Researcher: The surface to be covered is a set of strands and adjoining loops, mixing aromatic, aliphatic and charged side chains, on a DUF4279 domain-containing protein from Cyanophyceae. The binder is a nanobody, numbered sequentially rather than by an antibody scheme.

Target: MKSEISAAFVITDFDYDPNEITSILGILPTRTSRIGDLIGKSILRRKENAWVLKSQLEQSADIESHIKDVLARLQPSWEKLVEICSQYYTEISCVIYCYDQQSPAIHFNKAIIRSAFELNAQISVDYYCLHKSR

Starting nanobody: QVQLVETGGGLVQPGGSLRLSCTASGFSLSSYIMYWVRQAPGKGLEWLSGILLDGSYKSYARSVKGRFTISRDNAKNTLYLQMNSLQPDDTAVYFCVKGERISPRLTFFDYWGQGTQVTVSS

Predicted complex (target, then binder):
């Protein structure tokens, strides 16, 4: 079974409604989180505001393609985005589900590295090794 | 409309067993990664087990590995958690969840059941 990969750009640690980021950038996020909202049916509340833009590619696409897709969708408001990112925690995040030890290549080309630097962004890879149950 | 309904909780003595069920409607379990999570009184959420795709791939938290078994029945669109060797520390509300991991620090839990109470007490 081929690995499943996703990627997202994430802004956190701001102290206002995520919709303000949407308004500034003119980009609809994939997901948002608001401090104080209940987590499902639990008594826990979310502790972070978050603004998330996920890649639209299928999970079979490689890591570089996912990141390029996200970065392309951020381009129309790049200058405003850089300004926001200088103030808050930002992250290009990749999630990998690896099946039966068949690991995908993890590679970040120079353009991705430059974009991450411009956005003051961390790069994170969250990697899950999954095994068939007996 | 998406709905998850957990059943099978109850009171059990230490060392006992229970089988929890989670019936999904409005989507097919086989198309999504599903989780069991629990919340003990006054505690945070604890991820317990996940099952992926056709049920061939499963994972468990170390606290329950060897005692709990996740499975599903696609014909009934139902997820199961078999819990053996139960101890007082397993007392909690147990939830079946359809979720999405965005980053190491950020997981969205999109759809939840109502939860089912499991109480382990002598």
């Amino acid at each position: 079974m081929k690995s499943e990969i996703s990627a997202a750009f994430v802004i956190t640690d701001f102290d206002y409604d995520p919709n303000e980021i949407t308004s500034i950038l003119g980009i609809l996020p994939t997901r948002t989180s608001r401090i104080g909202d209940l987590i499902g049916k639990s008594i826990l509340r979310r502790k972070e505001n978050a603004w998330v833009l996920k890649s639209q590619l299928e999970q079979s696409a490689d890591i570089e393609s996912h990141i390029k897709d996200v970065l392309a969708r951020l381009q129309p408001s790049w200058e405003k985005l850089v300004e926001i990112c200088s103030q808050y925690y930002t992250e290009i995040s990749c999630v990998i589900y690896c099946y039966d030890q068949q690991s995908p290549a993890i590679h970040f080309n120079k353009a991705i590295i430059r974009s991450a630097f411009e956005l003051n962004a961390q790069i994170s890879v969250d990697y899950y090794c999954l095994h068939k149950s007996r | 409309q998406v709905q998850l309904v957990e059943t099978g909780g109850g009171l059990v003595q230490p060392g006992g067993s229970l089988r929890l069920s989670c019936t999904a409607s409005g989507f097919s379990l086989s198309s999504y990664i599903m989780y069991w999570v629990r919340q003990a009184p006054g505690k945070g959420l604890e991820w317990l087990s996940g099952i992926l795709l056709d049920g061939s791939y499963k994972s468990y938290a170390r606290s329950v590995k060897g005692r709990f078994t996740i499975s599903r029945d696609n014909a009934k669109n139902t997820l199961y958690l078999q819990m053996n060797s139960l101890q007082p520390d397993d007392t909690a509300v147990y939830f079946c969840v359809k979720g999405e991991r965005i980053s190491p620090r950020l997981t969205f839990f999109d759809y939840w059941g109502q939860g089912t109470q499991v109480t382990v007490s002598s």

Modeller: Every structure and outcome here is computed, and none is measured. Each design is built on the best so far, the template, and compared with it. The first template is the starting nanobody, which has no reliable placement on the target.

Researcher: Could Y57D/F108N boost predicted binding?

Modeller: No, it likely reduces binding. CDR2 and CDR3 each trade an aromatic ring for a small polar group, perhaps giving up surface that could be buried. Neither design docks convincingly, so no contacts confirm that.

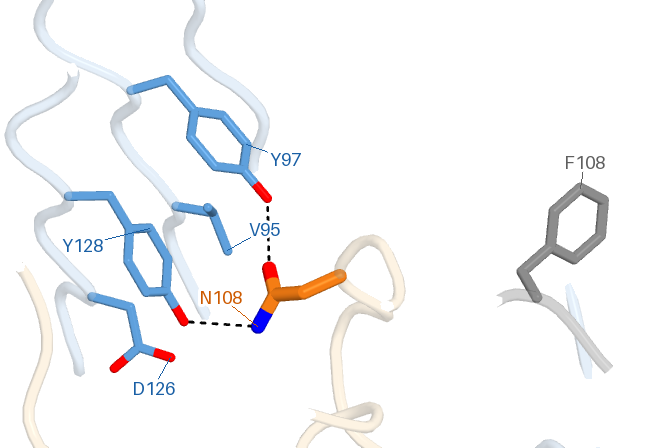
F108N near target V95, Y97, D126 and Y128, with the old binder laid onto the new pose, the old side chain gray, the new orange and target residues blue. Here and below, any dashes link polar atoms that lie close in one sampled model; the text goes by what most predictions agree on, which may be fewer bonds.

Researcher: Which direction does modelled binding move with P104F/F108N?

Modeller: Downward. CDR3 gains an aromatic ring at one position and loses one at another, while giving up proline's backbone restraint. The pose remains uncertain, and the effects cannot be separated.

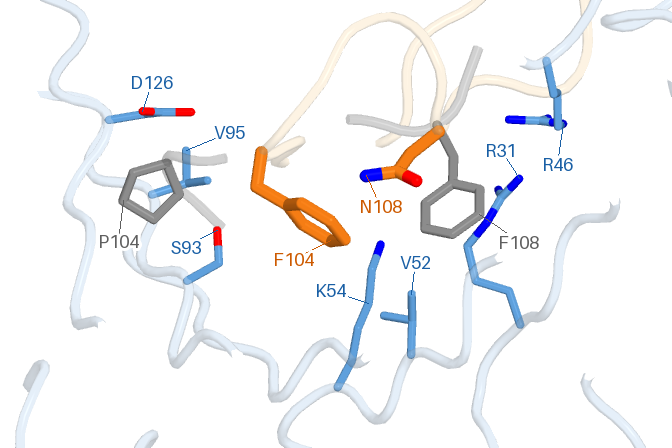
P104F/F108N near target R31, R46, V52, K54 and D126, with the old binder laid onto the new pose.

Researcher: How does R105Y/F108L look?

Modeller: Poor; predicted binding deteriorates. CDR3 loses a positive charge, and position 108 stays hydrophobic but loses its ring. Without a dependable pose, I cannot tie either mutation to a contact.

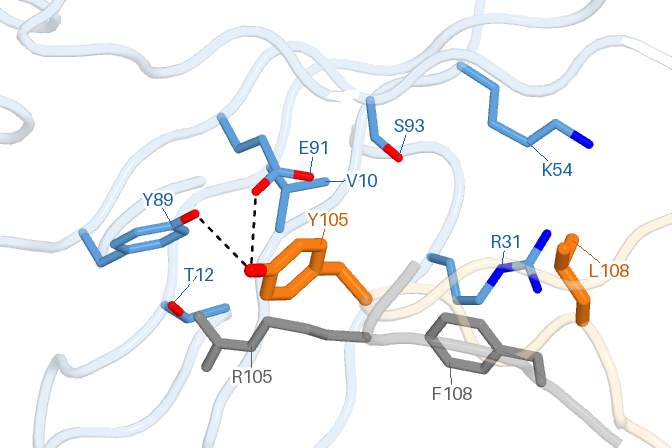
R105Y/F108L with target V10, T12, R31, K54, Y89 and E91.

Researcher: True or false: with Y35N, the nanobody is predicted to bind less well than the template.

Modeller: False; it is expected to bind about as well. Shrinking this CDR1 tyrosine to an amide leaves the placement unresolved, so it says little about what a formed interface needs there. The mutation is not kept.

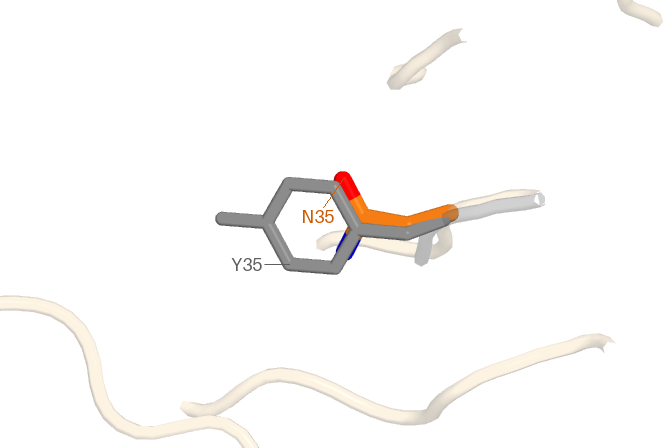
Y35N, with the old binder laid onto the new pose.

Researcher: Where does S103D stand relative to the template?

Modeller: Behind it in predicted binding. It adds a negative charge to CDR3, but there is no settled pose to show why that is unfavorable.

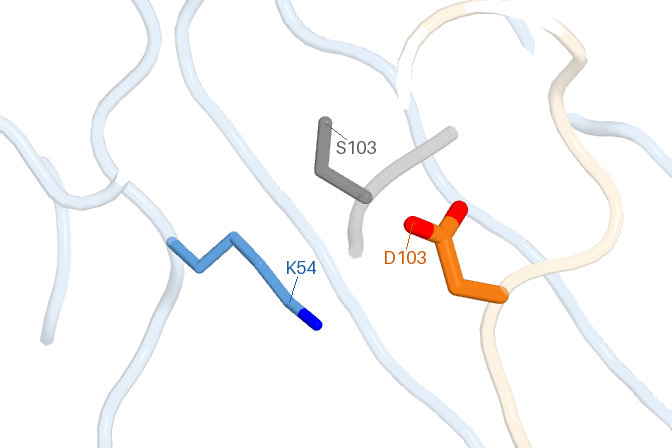
S103D near target K54, with the old binder laid onto the new pose.

Researcher: Could F108Q strengthen binding in the model?

Modeller: No, it likely weakens it. The docking is still unclear, but this time binder F108 is replaced alone. I infer that its hydrophobic ring offers something a polar amide does not.

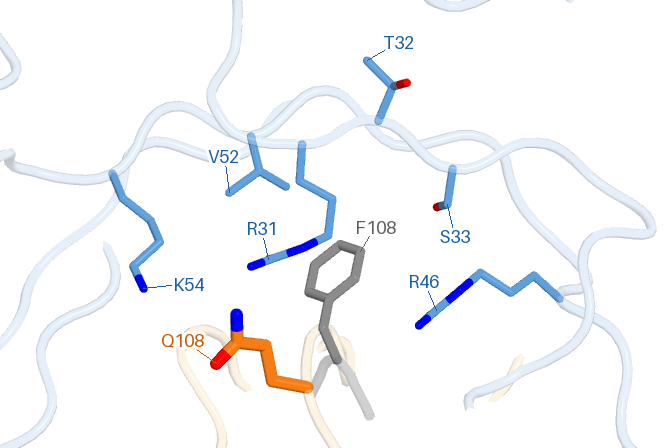
F108Q with target R31, T32, S33, R46, V52 and K54.

Researcher: Which way does predicted binding move with S28T/G99A/T107L?

Modeller: It stays roughly flat, and the starting sequence remains the template. A pose does emerge, with the backbone of L107 in CDR3 hydrogen-bonding to target R46, a bond that does not use leucine's side chain. Binder T28 and A99 make no consistent contact.

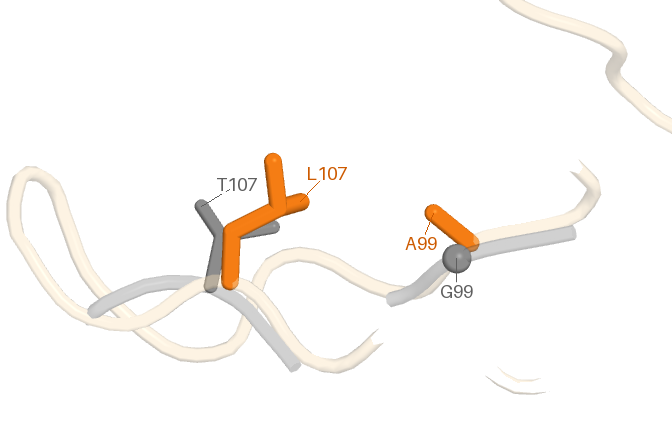
The G99A/T107L mutations in close-up.

Researcher: How does S31P/R101G/T107D look?

Modeller: Poor, with weaker binding predicted. Proline restricts the CDR1 backbone, while CDR3 loses an arginine and gains an acid. Altered loop shape or charge could be responsible, but no trustworthy pose is available to decide.

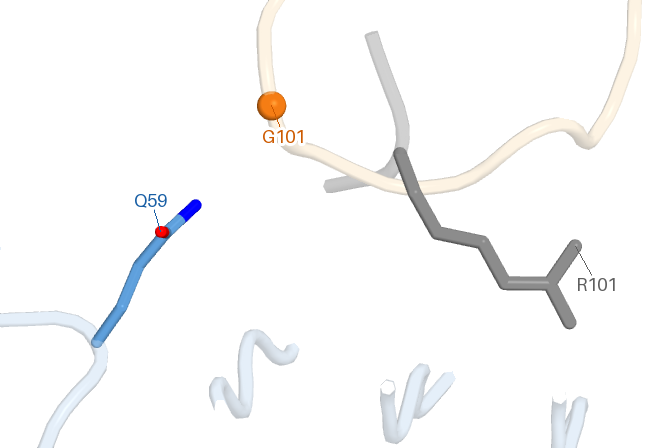
R101G near target Q59, with the old binder laid onto the new pose.

Researcher: True or false: with L53G, modelled binding falls short of the template's.

Modeller: False; it is predicted to bind better, and L53G enters the template. The nanobody now has a defined pose, although G53, in CDR2, has no lasting contact with the target. The benefit may be indirect, with removal of leucine letting the loop settle differently.

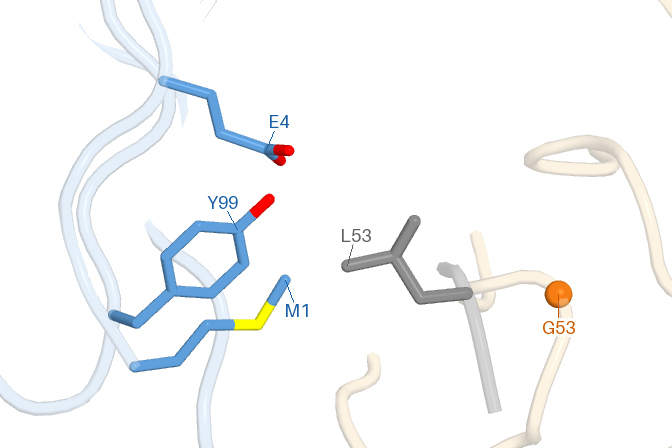
L53G with target M1, E4 and Y99.

Researcher: Where does G53L/G99A/T107L stand against that template?

Modeller: Behind it in predicted binding. The restored binder L53 rests against target M1, A99 still has no stable partner, and position 107 keeps its backbone hydrogen bond to target R46.

Elsewhere, binder Y35 leaves target Y128 to hydrogen-bond with Y97, and binder G55 and S59 lose hydrogen bonds to target S133 and Y128, respectively. Binder S56 now meets target K132, and binder R101 hydrogen-bonds to target Y128, apparently without compensating. The result fits leucine being unfavorable at 53, though this design does not isolate it.

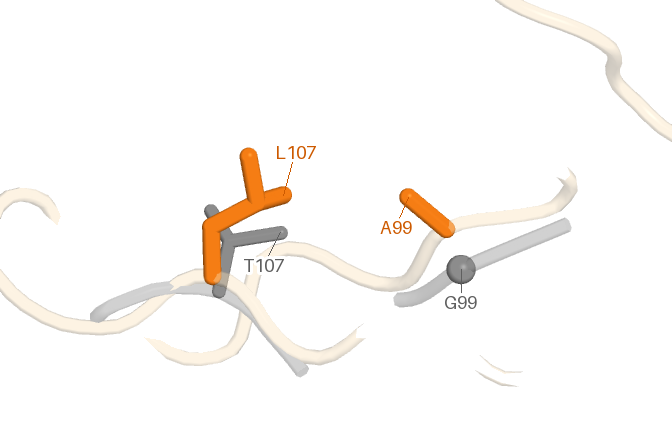
A close view of G99A/T107L.

Researcher: Could Y32H/T107Q boost predicted binding?

Modeller: Yes, it likely does, and both mutations join the template. Position 32 in CDR1 has no persistent contact before or after. In CDR3, position 107 loses its backbone bond to target R46, while binder P104 comes to lie against target D126. CDR3 may be seated better, but these contacts do not clearly explain the gain or show which mutation supplies it.

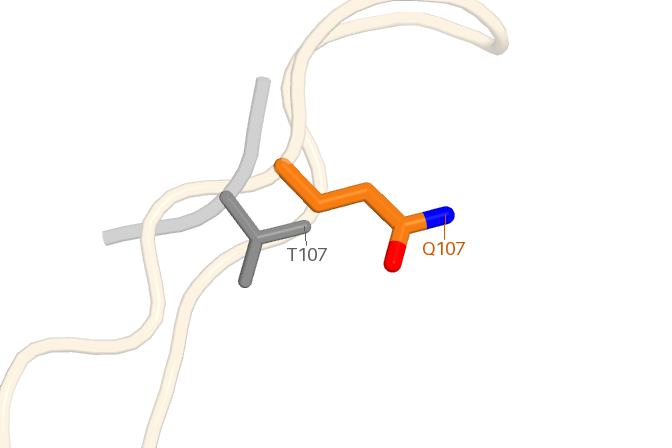
T107Q in close-up.

Researcher: Which direction does computed binding take with I33M/Y35I/F108Y?

Modeller: Sharply downward. In the template, I33 and Y35 of CDR1 both pack against target Y128. Binder M33 sits against target Y97 instead, which I35 only grazes. Binder F108 lies across target R31, S33 and V52, whereas Y108 moves to target R46.

The salt bridge from binder E100 to target R31 also goes, as does binder S59's packing against target Y128, although binder F95 and I102 pick up target L44 and R31. Disturbing the Y128 and R31 patches together plausibly explains the large drop.

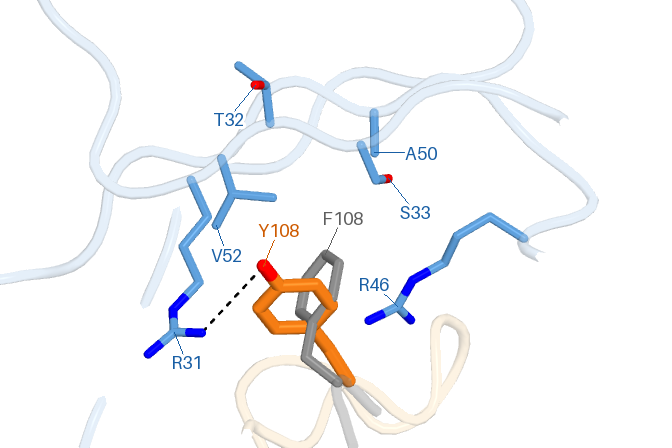
F108Y with target R31, T32, S33, R46, A50 and V52.

Researcher: How does I33L/L52Y/D110N look?

Modeller: Very poor; predicted binding deteriorates greatly. Neutral N110 in CDR3 cannot keep aspartate's salt bridge and only brushes target R31. Binder position 33 shifts from target Y128 to Y97. In CDR2, the bulkier Y52 keeps target Y99 and L130 but exchanges M1 for Y97.

Binder Y35 and S59 also come off target Y128, and binder K58 loses its backbone pairing with target H131. New contacts from binder S56 to target K132 and binder R101 to target Y128 seem a poor exchange, though no single mutation can be blamed.

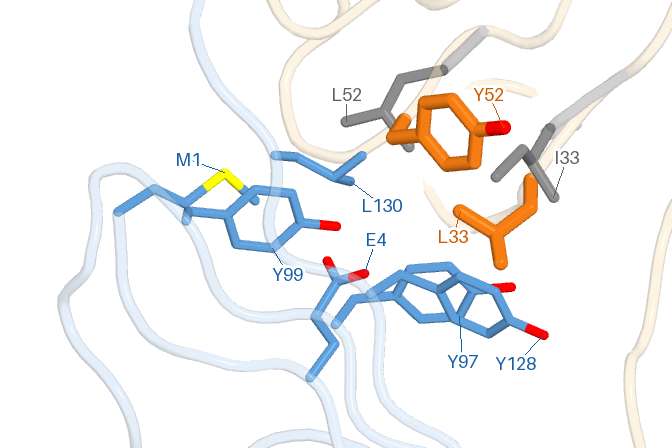
I33L/L52Y with target M1, Y97, Y99, Y128 and L130.

Researcher: True or false: with S56T/Y57G, the nanobody is expected to bind less well than the template.

Modeller: True, far less well in the prediction, and it no longer docks reliably. In the template's CDR2, S56 pairs backbone to backbone with target S133. Binder Y57 nestles among target M1, Y99, D100, L130, H131 and K132, and hydrogen-bonds to D100. Glycine removes that whole side chain, while branched threonine may disturb the neighboring backbone pairing.

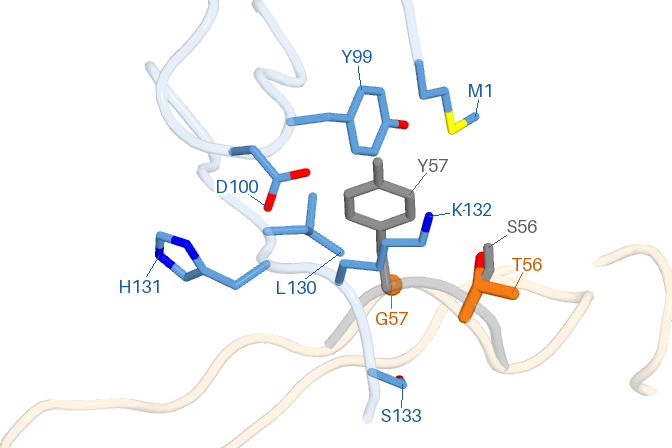
S56T/Y57G with target M1, Y99, D100 and L130 through S133.

Researcher: Where does Y57Q/K58T stand relative to the template?

Modeller: Far behind in predicted binding, with no credible pose. Binder K58 normally pairs its backbone with target H131 and leans on S133, an arrangement threonine could alter. Glutamine at 57 can hydrogen-bond but lacks tyrosine's broad, flat face. Losing Y57 is a likely common cause in these last two designs, though each also changes a neighbor.

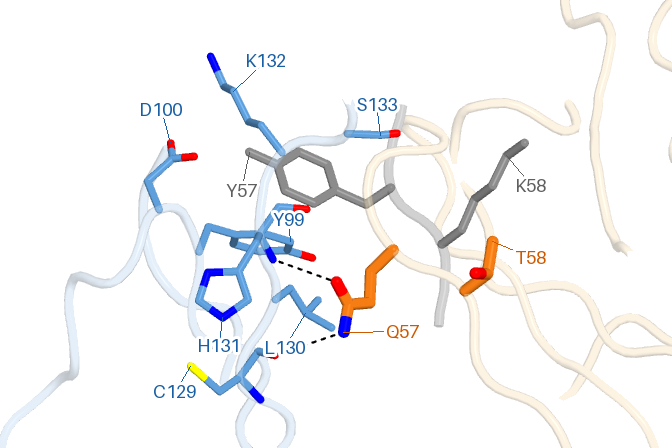
Y57Q/K58T with target Y99, D100 and C129 through S133.

Researcher: Could Y35W/Y57F/E100R raise predicted affinity?

Modeller: No, it likely lowers it. Binder F57 preserves tyrosine's packing but, lacking the hydroxyl, loses the hydrogen bond to target D100. Reversing the charge at CDR3 position 100 replaces salt bridges to target R31 and K54 with pairing to target E4. The larger binder W35 spans target Y97 and Y128.

Binder S59 slips off target Y128, while binder R101 gains hydrogen bonds to target Y97 and Y128, and binder F95 reaches target L44. The lost polar contacts may outweigh these additions, but their shares are unknown.

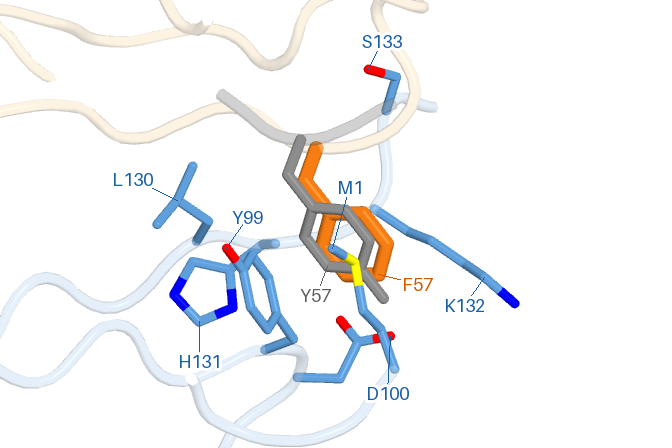
Y57F with target M1, Y99, D100 and L130 through S133.

Researcher: Which way does modelled binding move with D110W?

Modeller: Steeply downward, and the pose becomes uncertain. Binder D110 forms a salt bridge with target R31, and tryptophan replaces that charge with a bulky ring system. Together with the drop in the design containing D110N, this single mutation suggests that a small acid suits the position, although crowding may also contribute here.

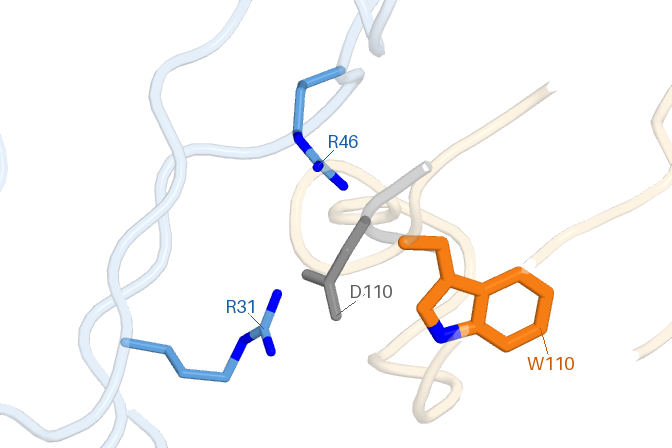
D110W with target R31 and R46.

Researcher: How does H32Y/G53K/G99A look?

Modeller: Promising: predicted binding improves, and this becomes the template. None of the mutated residues, one in each CDR, holds a target contact before or after. The new interaction is a backbone hydrogen bond from binder G50 to target Y128, suggesting an indirect adjustment that I cannot assign to one mutation. Since lysine is accommodated at 53, the earlier gain there is unlikely to reflect a strict need for glycine or small size.

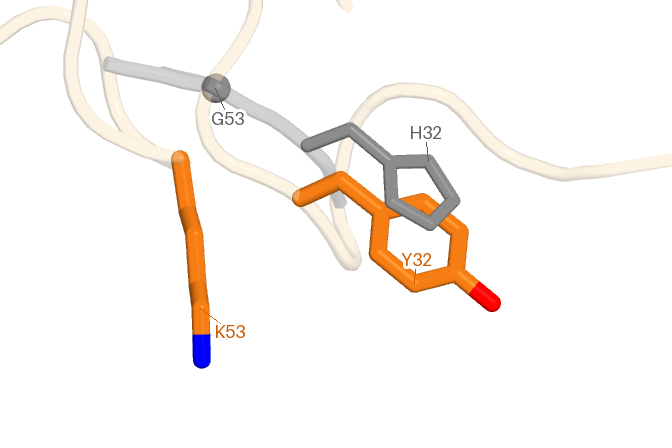
H32Y/G53K in close-up.

Researcher: Which design is best overall?

Modeller: That last one, which carries L53K/G99A/T107Q relative to the start, with tyrosine restored at 32. It is predicted to bind far better than the starting nanobody, with moderate confidence in the interface.

Final nanobody: QVQLVETGGGLVQPGGSLRLSCTASGFSLSSYIMYWVRQAPGKGLEWLSGILKDGSYKSYARSVKGRFTISRDNAKNTLYLQMNSLQPDDTAVYFCVKAERISPRLQFFDYWGQGTQVTVSS

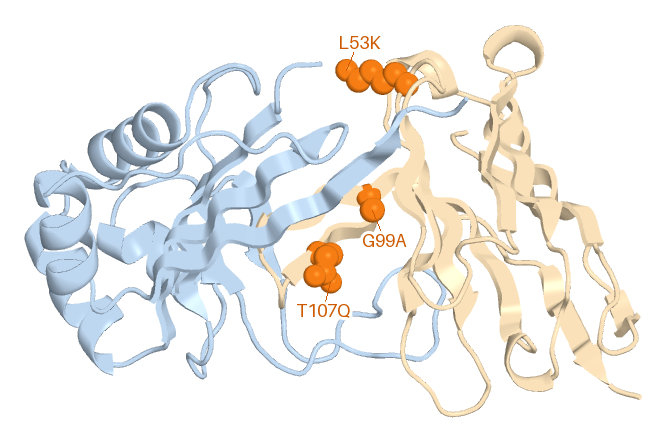
The whole final complex, with the target pale blue, the binder pale orange and the L53K/G99A/T107Q side chains as orange spheres.

Researcher: What does this target want from a binder?

Modeller: The predictions favor a CDR2 that runs along the target's C-terminal segment, with binder S56 and K58 pairing backbone to backbone with target S133 and H131. Between them, tyrosine at 57 supplies a ring for packing and a hydroxyl for target D100. Binder L52 covers target M1, Y99 and L130, while binder Y35, G50 and S59 gather around target Y128.

In CDR3, they favor complementary charges: acids at 100 and 110 for target R31, with E100 also reaching target K54. Binder R101 pairs with target D126, and binder R105 with target D13 and E48, though neither arginine is changed alone. Phenylalanine suits 108, over target R31, T32, S33 and V52. Binder I102, L106 and F109 add hydrophobic packing, and framework L45 and W112 meet the target loop from G40 to L44.

The predictions argue against removing the ring at binder 57 or 108, neutralizing or reversing those acids, returning leucine to 53, or combining mutations that draw CDR1 from target Y128 toward Y97. They favor preserving the main contact residues and varying nearby loop positions, whose side chains may help seat the loops without gripping the target themselves.